Student: The target is an archaeal DUF2383 domain-containing protein: MALVLRTTSQIISHHAELERRSAEEYRALAERHPGHMDVFNRLADENNRHMARVERAYRFGVTDAYEVGITSTQLDPGDYALAGFSGESLEEDVATALRNEETVIRFCLDAAKTSGELLPDLPDTFDYLVKRKMKRVELLRSLT

The starting design is a nanobody: EVQLVESGGGLVQAGGSLRLSCVASGINIGRHMMAWYRQPPGNERDWVATILRDVTDLADSVKGRFTVSRDNAKNTLYLQMNSLEPEDTATYYCWDTTNPIWGQGTLVTVSS

Here is the predicted structure of the unmutated complex.
């Protein structure tokens, strides 16, 4: 049985998991494709900064009262699964990375809409991430 | 099978406008990150614009002049090009990030 994300705390935790896994995969890509190591490591570093930025916005937005509210729309983590990397070629790994960036962007858009019901300052943070991640897509495309 | 078909290109005088269309089949463009690229004669393809849902981003060289949009009911991606300059002369392509395929392109020629 898949757990749905019902609270802002659960949404933030799942976002952090997506960013952590994405960073780990970019570190692995840096090792497999050393001609592009600097690009992949910069992408992984930015994943960590995105994770931290959202966590900080959550902590400063969550007050003494009310992190336990349930959102009107629950998100299913299964809708945001990241694809595995084959490692067979740079072209295939970049195609997978592009799909995964799109998946994380979709999560950020859905999280912004849903979390804003309870913590109105969080959507701006997710919207910032979305704009940054769209730039990452163009960087990735340029490698092939 | 996924297909992307661009149209709407042509010859236009500087300062004019064109709207390009990209009709998709085999995918639902409302669920995909879609982009426009252009290839000036004798040059490499350059990114122009990207759209996912309501979020768009445009290259600095076209900000304020171009707009990207889509009509999900028609499964069609659009590029509205205003205040065209001779430097905008290129073959324009749409592109699907999720299925990295290219359309055949549509030629835009901007005369001075």
């Amino acid at each position: 049985m898949a757990l749905v994300l019902r609270t802002t705390s659960q949404i933030i935790s799942h976002h952090a998991e997506l960013e952590r896994r994405s960073a780990e995969e970019y570190r692995a890509l840096a090792e497999r494709h050393p001609g592009h190591m600097d690009v992949f490591n910069r992408l992984a570093d930015e994943n960590n900064r995105h994770m931290a930025r959202v966590e900080r916005a959550y902590r400063f937005g969550v007050t003494d009262a009310y992190e336990v509210g349930i959102t009107s729309t629950q998100l299913d983590p299964g809708d945001y699964a990241l694809a595995g990397f084959s490692g067979e070629s740079l072209e295939e790994d970049v195609a997978t990375a592009l799909r995964n960036e799109e998946t994380v962007i979709r999560f950020c858009l859905d999280a912004a809409k849903t979390s804003g019901e309870l913590l109105p300052d969080l959507p701006d943070t997710f919207d910032y991430l979305v704009k940054r991640k769209m730039k990452r897509v163009e960087l990735l495309r340029s490698l092939t | 099978e996924v297909q992307l078909v661009e149209s709407g290109g042509g010859l236009v005088q500087a300062g004019g406008s064109l709207r390009l269309s990209c009709v998709a089949s085999g995918i639902n463009i409302g669920r995909h990150m879609m982009a426009w690229y252009r290839q000036p004669p004798g040059n490499e393809r350059d990114w122009v614009a990207t759209i996912l849902r309501d979020v768009t981003d445009l290259a600095d060289s076209v900000k304020g002049r171009f707009t990207v949009s889509r009509d999900n009911a028609k499964n069609t991606l659009y590029l509205q090009m205003n205040s065209l300059e001779p430097e905008d002369t290129a073959t324009y392509y749409c592109w699907d990030t999720t299925n990295p395929i290219w359309g055949q392109g549509t030629l835009v020629t901007v005369s001075s």

How does it sit?

Tutor: Every structure and binding outcome here is computed, not measured. Numbering runs sequentially along each chain, without an antibody scheme.

The binder lies across two helical stretches. CDR1 and CDR3 gather around target L98 and E102, while CDR2 reaches target L109, D110, K131, M134 and K135. Framework residues Y37 and W47 meet target E138.

Student: The first trial makes T50R, L52F and R53D in CDR2. T50 touches target M134, L52 touches target I105 and L109, and R53 salt-bridges target D110. Would these changes make a poorer binder?

Tutor: Yes, a far poorer one is predicted. R50 pairs with target E138, D53 pairs with target K113, and F52 spreads along the helix. However, binder W95 leaves target L98, and binder D96 nears the like-charged target E102. Those costs may outweigh the new salt bridges.

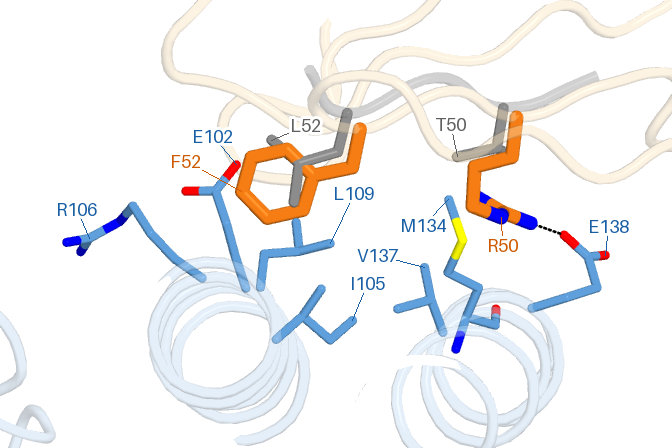
L52F and T50R near target I105, L109, M134 and E138, with old side chains gray, new ones orange and target residues blue. These views use one predicted model apiece and draw its polar contacts as dashes; only those that persist from model to model count as bonds in the text.

Student: H32 in CDR1 grazes target E102, R53 meets target L109 and D110, and N99 in CDR3 has no steady partner. Is binding impaired by H32R, R53W and N99Q?

Tutor: Yes, predicted binding is badly impaired. R32 salt-bridges target E102, whose hydrogen bond passes from binder T98 to T97. W53 rests on target L109 and D110 without the salt bridge, a plausible cost that this trial cannot isolate.

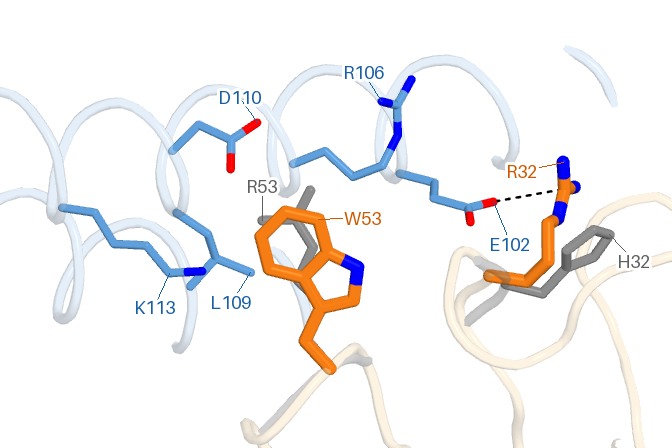
R53W and H32R near target E102, L109 and D110.

Student: T98 in CDR3 touches target R99 and hydrogen-bonds to target E102. Is the T98D version better than the incumbent, our best design so far?

Tutor: No, it's predicted to be poorer. D98 puts a negative charge beside target E102, and binder Y37 loses its hydrogen bond to target E138. Repulsion between the neighboring carboxylates is the likely cause.

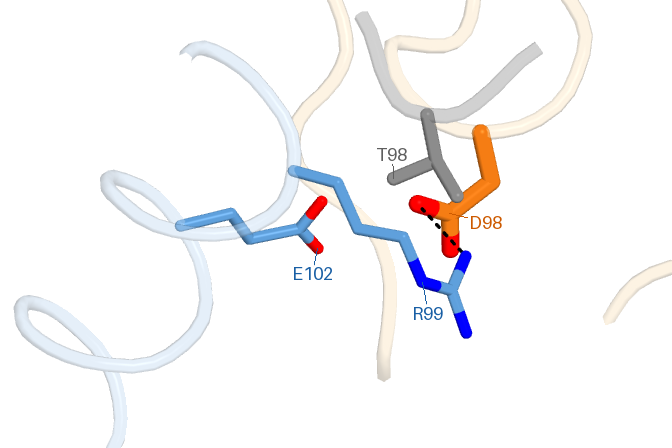
T98D near target R99 and E102.

Student: M33 in CDR1 lies against target E102, I105 and V137, and T98 meets target R99 and E102. Are M33Y and T98Y a help, a hindrance or neither?

Tutor: A large hindrance, as modelled. Y33 adds target M134. Y98 gains a backbone hydrogen bond to target R99 but loses the bond to E102. That loss or the rings' bulk may be responsible.

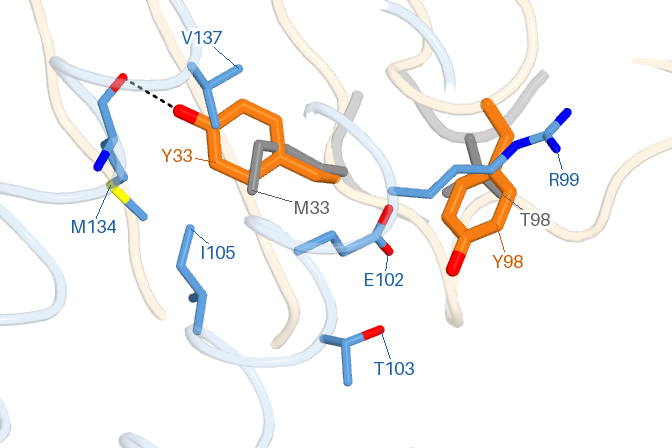
M33Y and T98Y near target R99, E102, I105 and M134.

Student: In CDR2, V55 touches target K131 and M134, and D57 salt-bridges target K135. Should V55I with D57N be avoided?

Tutor: Yes, predicted binding drops sharply. I55 trades target K131 for L109, which binder L52 stops touching. N57 hydrogen-bonds to target E138, while binder Y37 no longer does. The new side chains seem to displace their neighbors' contacts.

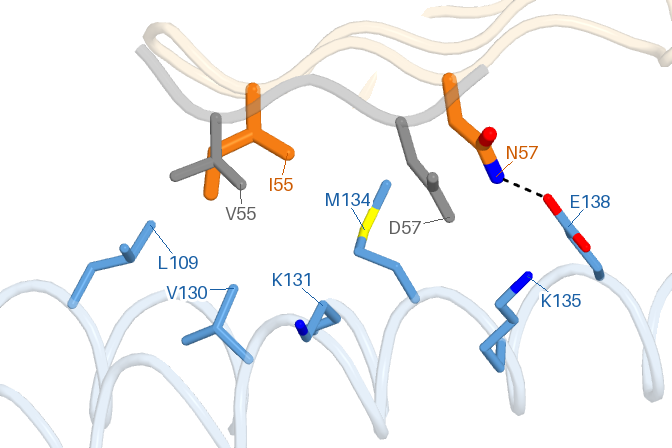
V55I and D57N near target L109, M134, K135 and E138.

Student: In CDR3, T97 touches target L98, and T98 meets target R99 and E102. Suppose T97V and T98S are present. Is the binder poorer?

Tutor: No, it's predicted to be better, and it becomes the incumbent. V97 reaches target V137 as well as L98, and S98 bonds to target E102 through both side chain and backbone. Extra nonpolar contact and a compact hydroxyl could each contribute.

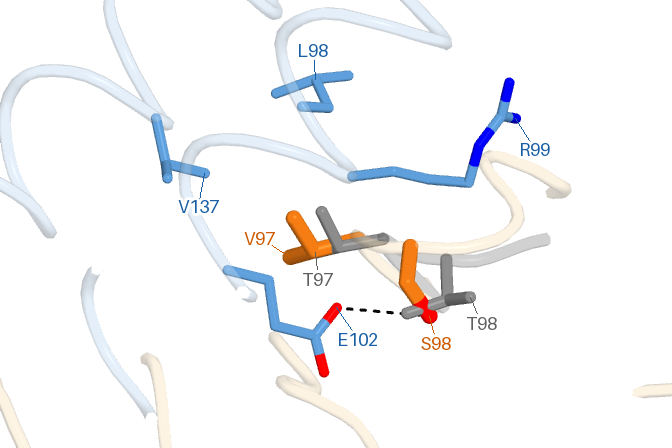
T97V and T98S near target L98, R99, E102 and V137.

Student: L52 rests on target I105 and L109. Is binding impaired by L52R?

Tutor: Yes, severely in the prediction. No reliable pose emerges, so there are no contacts to read. A long, charged side chain probably suits this nonpolar patch poorly.

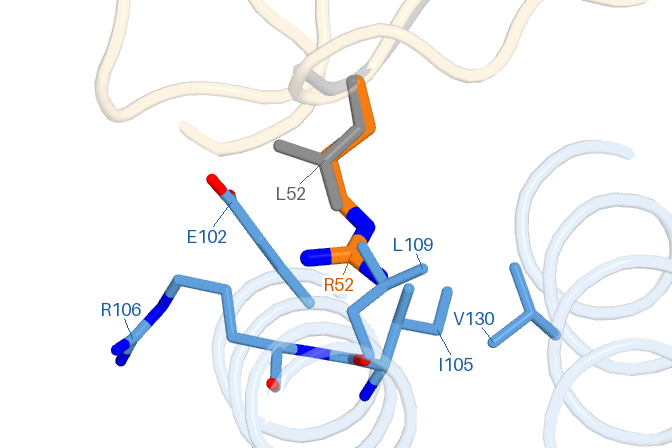
L52R laid onto the earlier design's pose, near target I105 and L109.

Student: Beside L52 on that patch, R53 pairs with target D110, and T56 makes a backbone hydrogen bond to target K131. Does a version with L52K, R53Q and T56D beat the incumbent?

Tutor: No, it's expected to bind far worse. Its placement is also uncertain. Charge at binder position 52 is again a suspect, though the other changes may share the blame.

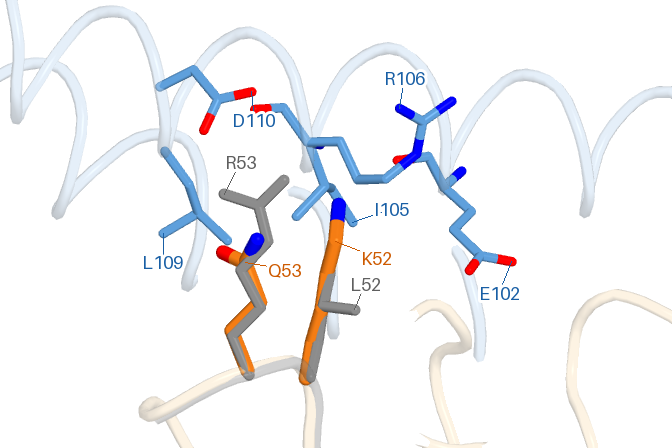
L52K and R53Q laid onto the earlier design's pose, near target I105, L109 and D110.

Student: M33 contacts target E102, I105 and V137. What is your verdict on M33I?

Tutor: A hindrance to predicted binding. I33 keeps the backbone bond to target E102 but loses I105 and V137, and binder D96 approaches target E102. Branched isoleucine seems to lack methionine's flexible reach.

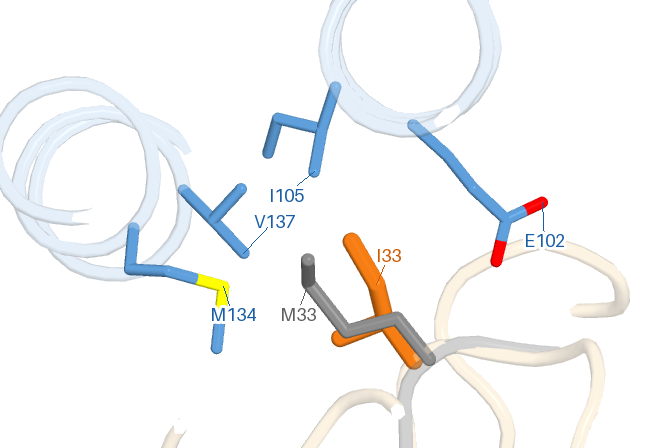
M33I near target E102, I105 and V137.

Student: D57 forms a salt bridge with target K135. Should D57V be avoided?

Tutor: No, it boosts predicted binding and joins the incumbent. V57 settles against target K131 and M134, and binder W47 gains target K135, although M33 loses target V137. Covering methionine and the hydrocarbon part of lysine is apparently worth more than the charge pair.

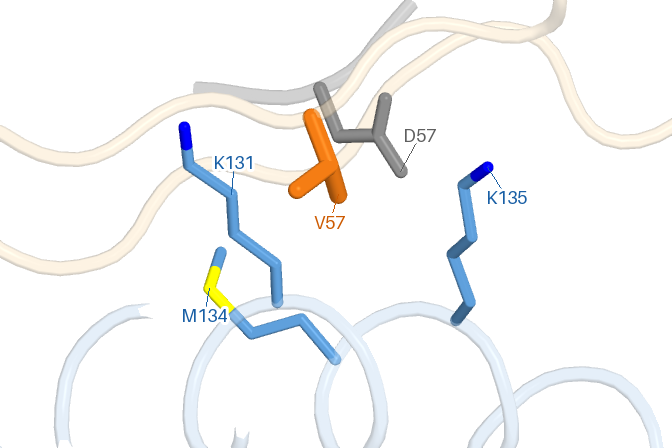
D57V near target K131, M134 and K135.

Student: Suppose L52D replaces the leucine lying on target I105 and L109. Would the binder be poorer?

Tutor: Yes, poorer by prediction. It adopts a different pose, with D52 salt-bridging target R106. Aspartate presumably cannot stand in for leucine on the nonpolar patch.

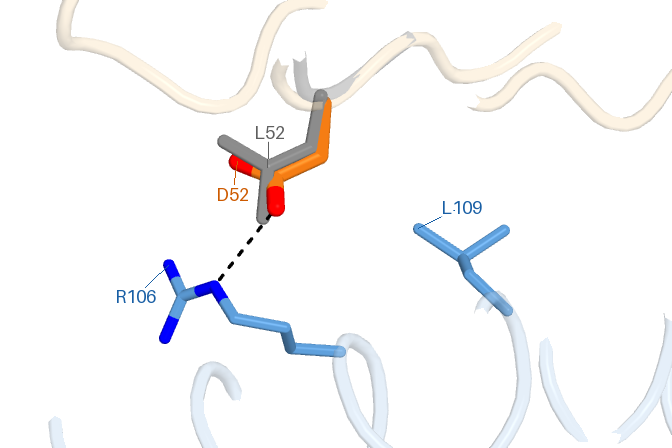
L52D near target R106 and L109, with the old binder laid onto the new pose.

Student: Binder H32, L58 and P100, one in each CDR, only brush target E102, K135 and A95, respectively. Do H32Q, L58Y and P100M impair binding?

Tutor: Not at all; predicted binding is enhanced, and all three carry forward. Q32 and Y58 stay peripheral, while M100 lies against target A95 and L98. Binder M33 loses its backbone bond to target E102. The added nonpolar contact is a plausible explanation, but no change is isolated.

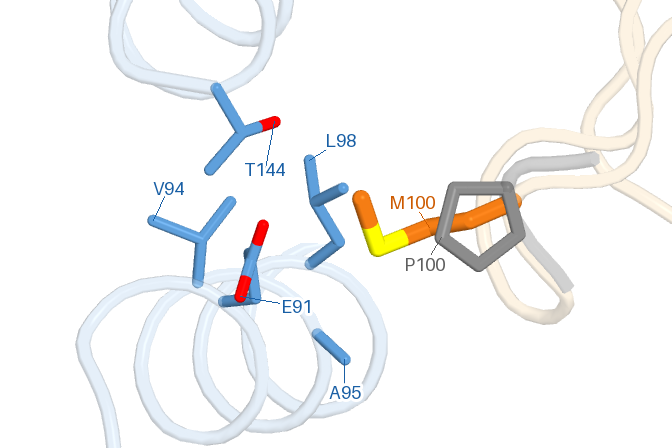
P100M near target V94, A95 and L98.

Student: R31 and Q32 in CDR1 skim target E102. R53 meets target L109 and D110, but sits near the like-charged target R106. Is a version with R31S, Q32D and R53W better?

Tutor: No, it's computed to be far poorer. S31 makes a backbone bond to target R106, which D32 grazes. W53 keeps only target L109, and binder W95 and V97 both leave target L98. Losing that packing and the salt bridge probably hurts.

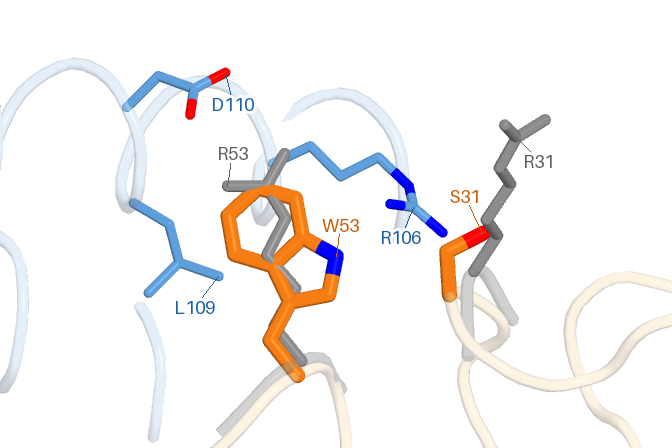
R53W and R31S near target R106, L109 and D110.

Student: R53 pairs with target D110, and V57 covers target K131, M134 and K135. Do R53D and V57Y help, hinder or neither?

Tutor: They greatly hinder modelled binding. D53 pairs with target R106, and Y57 lies on target V130 and M134. Binder W47 loses target K135 and E138, and L52 loses target M134. The new charge pair apparently cannot repay the disrupted packing.

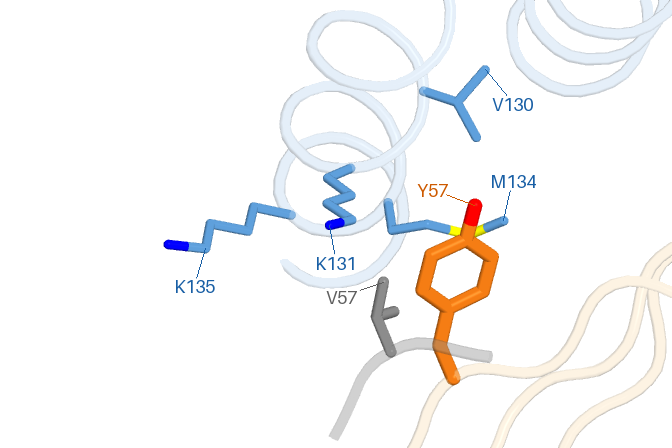
V57Y near target V130, K131, M134 and K135.

Student: R31 grazes target E102, M33 touches target E102, I105 and V137, and V55 touches target V130, K131 and M134. Should the combination of R31Y, M33V and V55M be avoided?

Tutor: Yes, expected binding falls steeply. Without a dependable pose, contacts cannot explain it. Shortening binder residue 33 may contribute, as M33I suggests.

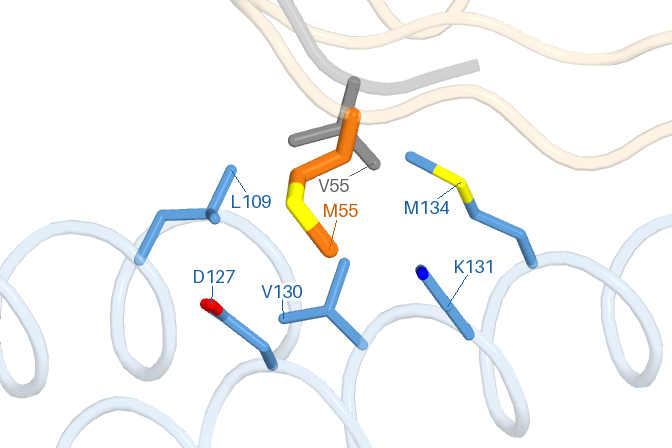
V55M near target V130, K131 and M134.

Student: Q32 scarcely reaches target E102. Would Q32R make a poorer binder?

Tutor: No, it's predicted to be about as good, and the incumbent stays. R32 also hardly touches target E102, though binder M33 regains its backbone bond there. Position 32 seems too peripheral here to matter much.

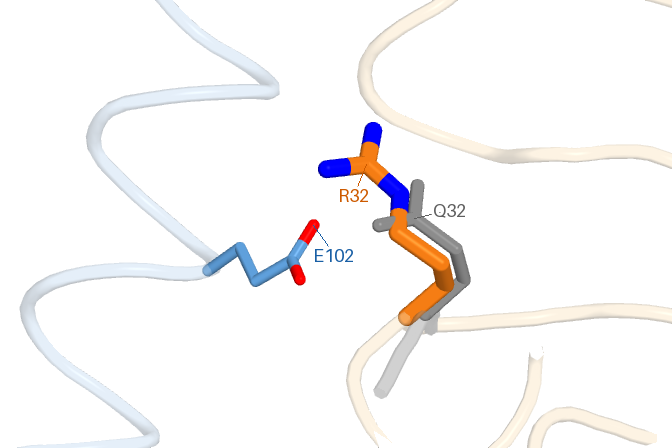
Q32R near target E102.

Student: V55 nestles against target V130, K131 and M134. Is binding impaired by V55W?

Tutor: Yes, heavily, according to the prediction. W55 keeps target V130 but exchanges K131 and M134 for L109. Binder R53 loses target L109, and L52 loses target M134. The large ring probably crowds its CDR2 neighbors.

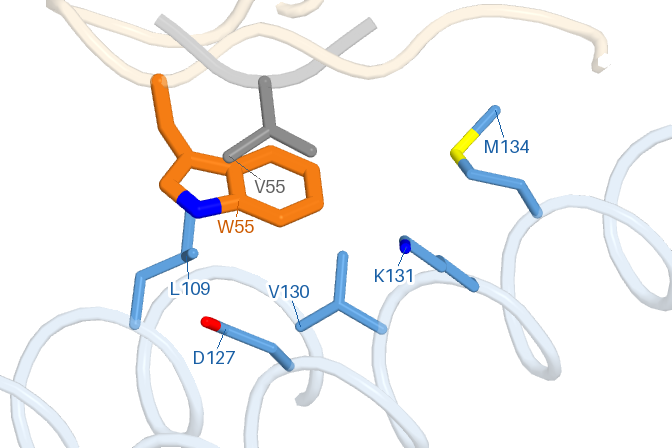
V55W near target L109, V130, K131 and M134.

Student: L52 now touches target I105, L109 and M134. Is the L52W version better than the incumbent?

Tutor: No, it's predicted to be far poorer, with no trustworthy pose. Since tryptophan is also hydrophobic, this site likely depends on size and shape as well.

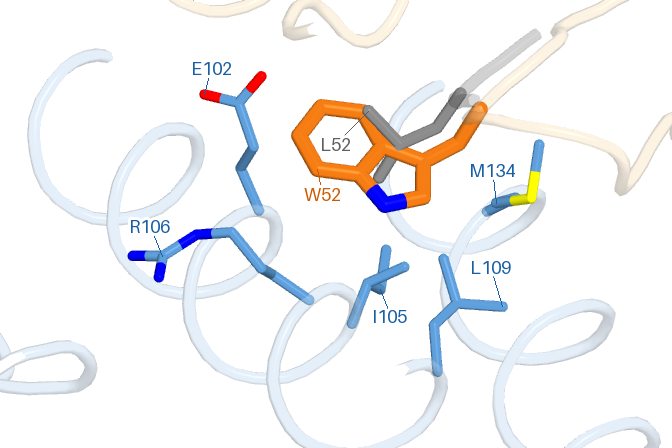
L52W near target I105, L109 and M134.

Student: Which design is best overall?

Tutor: The incumbent carrying H32Q, D57V, L58Y, T97V, T98S and P100M: EVQLVESGGGLVQAGGSLRLSCVASGINIGRQMMAWYRQPPGNERDWVATILRDVTVYADSVKGRFTVSRDNAKNTLYLQMNSLEPEDTATYYCWDVSNMIWGQGTLVTVSS

It is predicted to bind far better than the start, and its interface is modelled with confidence.

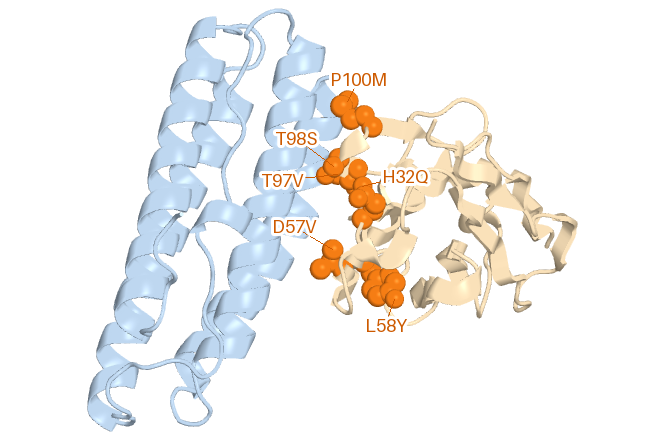
The whole final complex, with the target pale blue, the binder pale orange and side chains that differ from the start as orange spheres.

Student: What does this target want from a binder?

Tutor: The predictions favor moderately sized nonpolar side chains on the patch formed by target I105, L109, V130, M134 and V137. That means methionine at binder position 33, leucine at 52, and valines at 55 and 57. Around target L98, they favor binder W95, V97 and M100, though the latter two arrive alongside other changes.

Among polar contacts, they favor a small hydroxyl at binder 98 for target E102. They also favor keeping R53 for target D110, although it is never changed alone. Framework Y37, W47 and W102 cover target K135, E138 and R141, but their replacements are untested.

They argue against charge or tryptophan at binder 52, a bulky ring at 55, a shorter branched residue at 33, and an acid at 98. New salt bridges are no guarantee of better predicted binding, especially when existing packing is lost.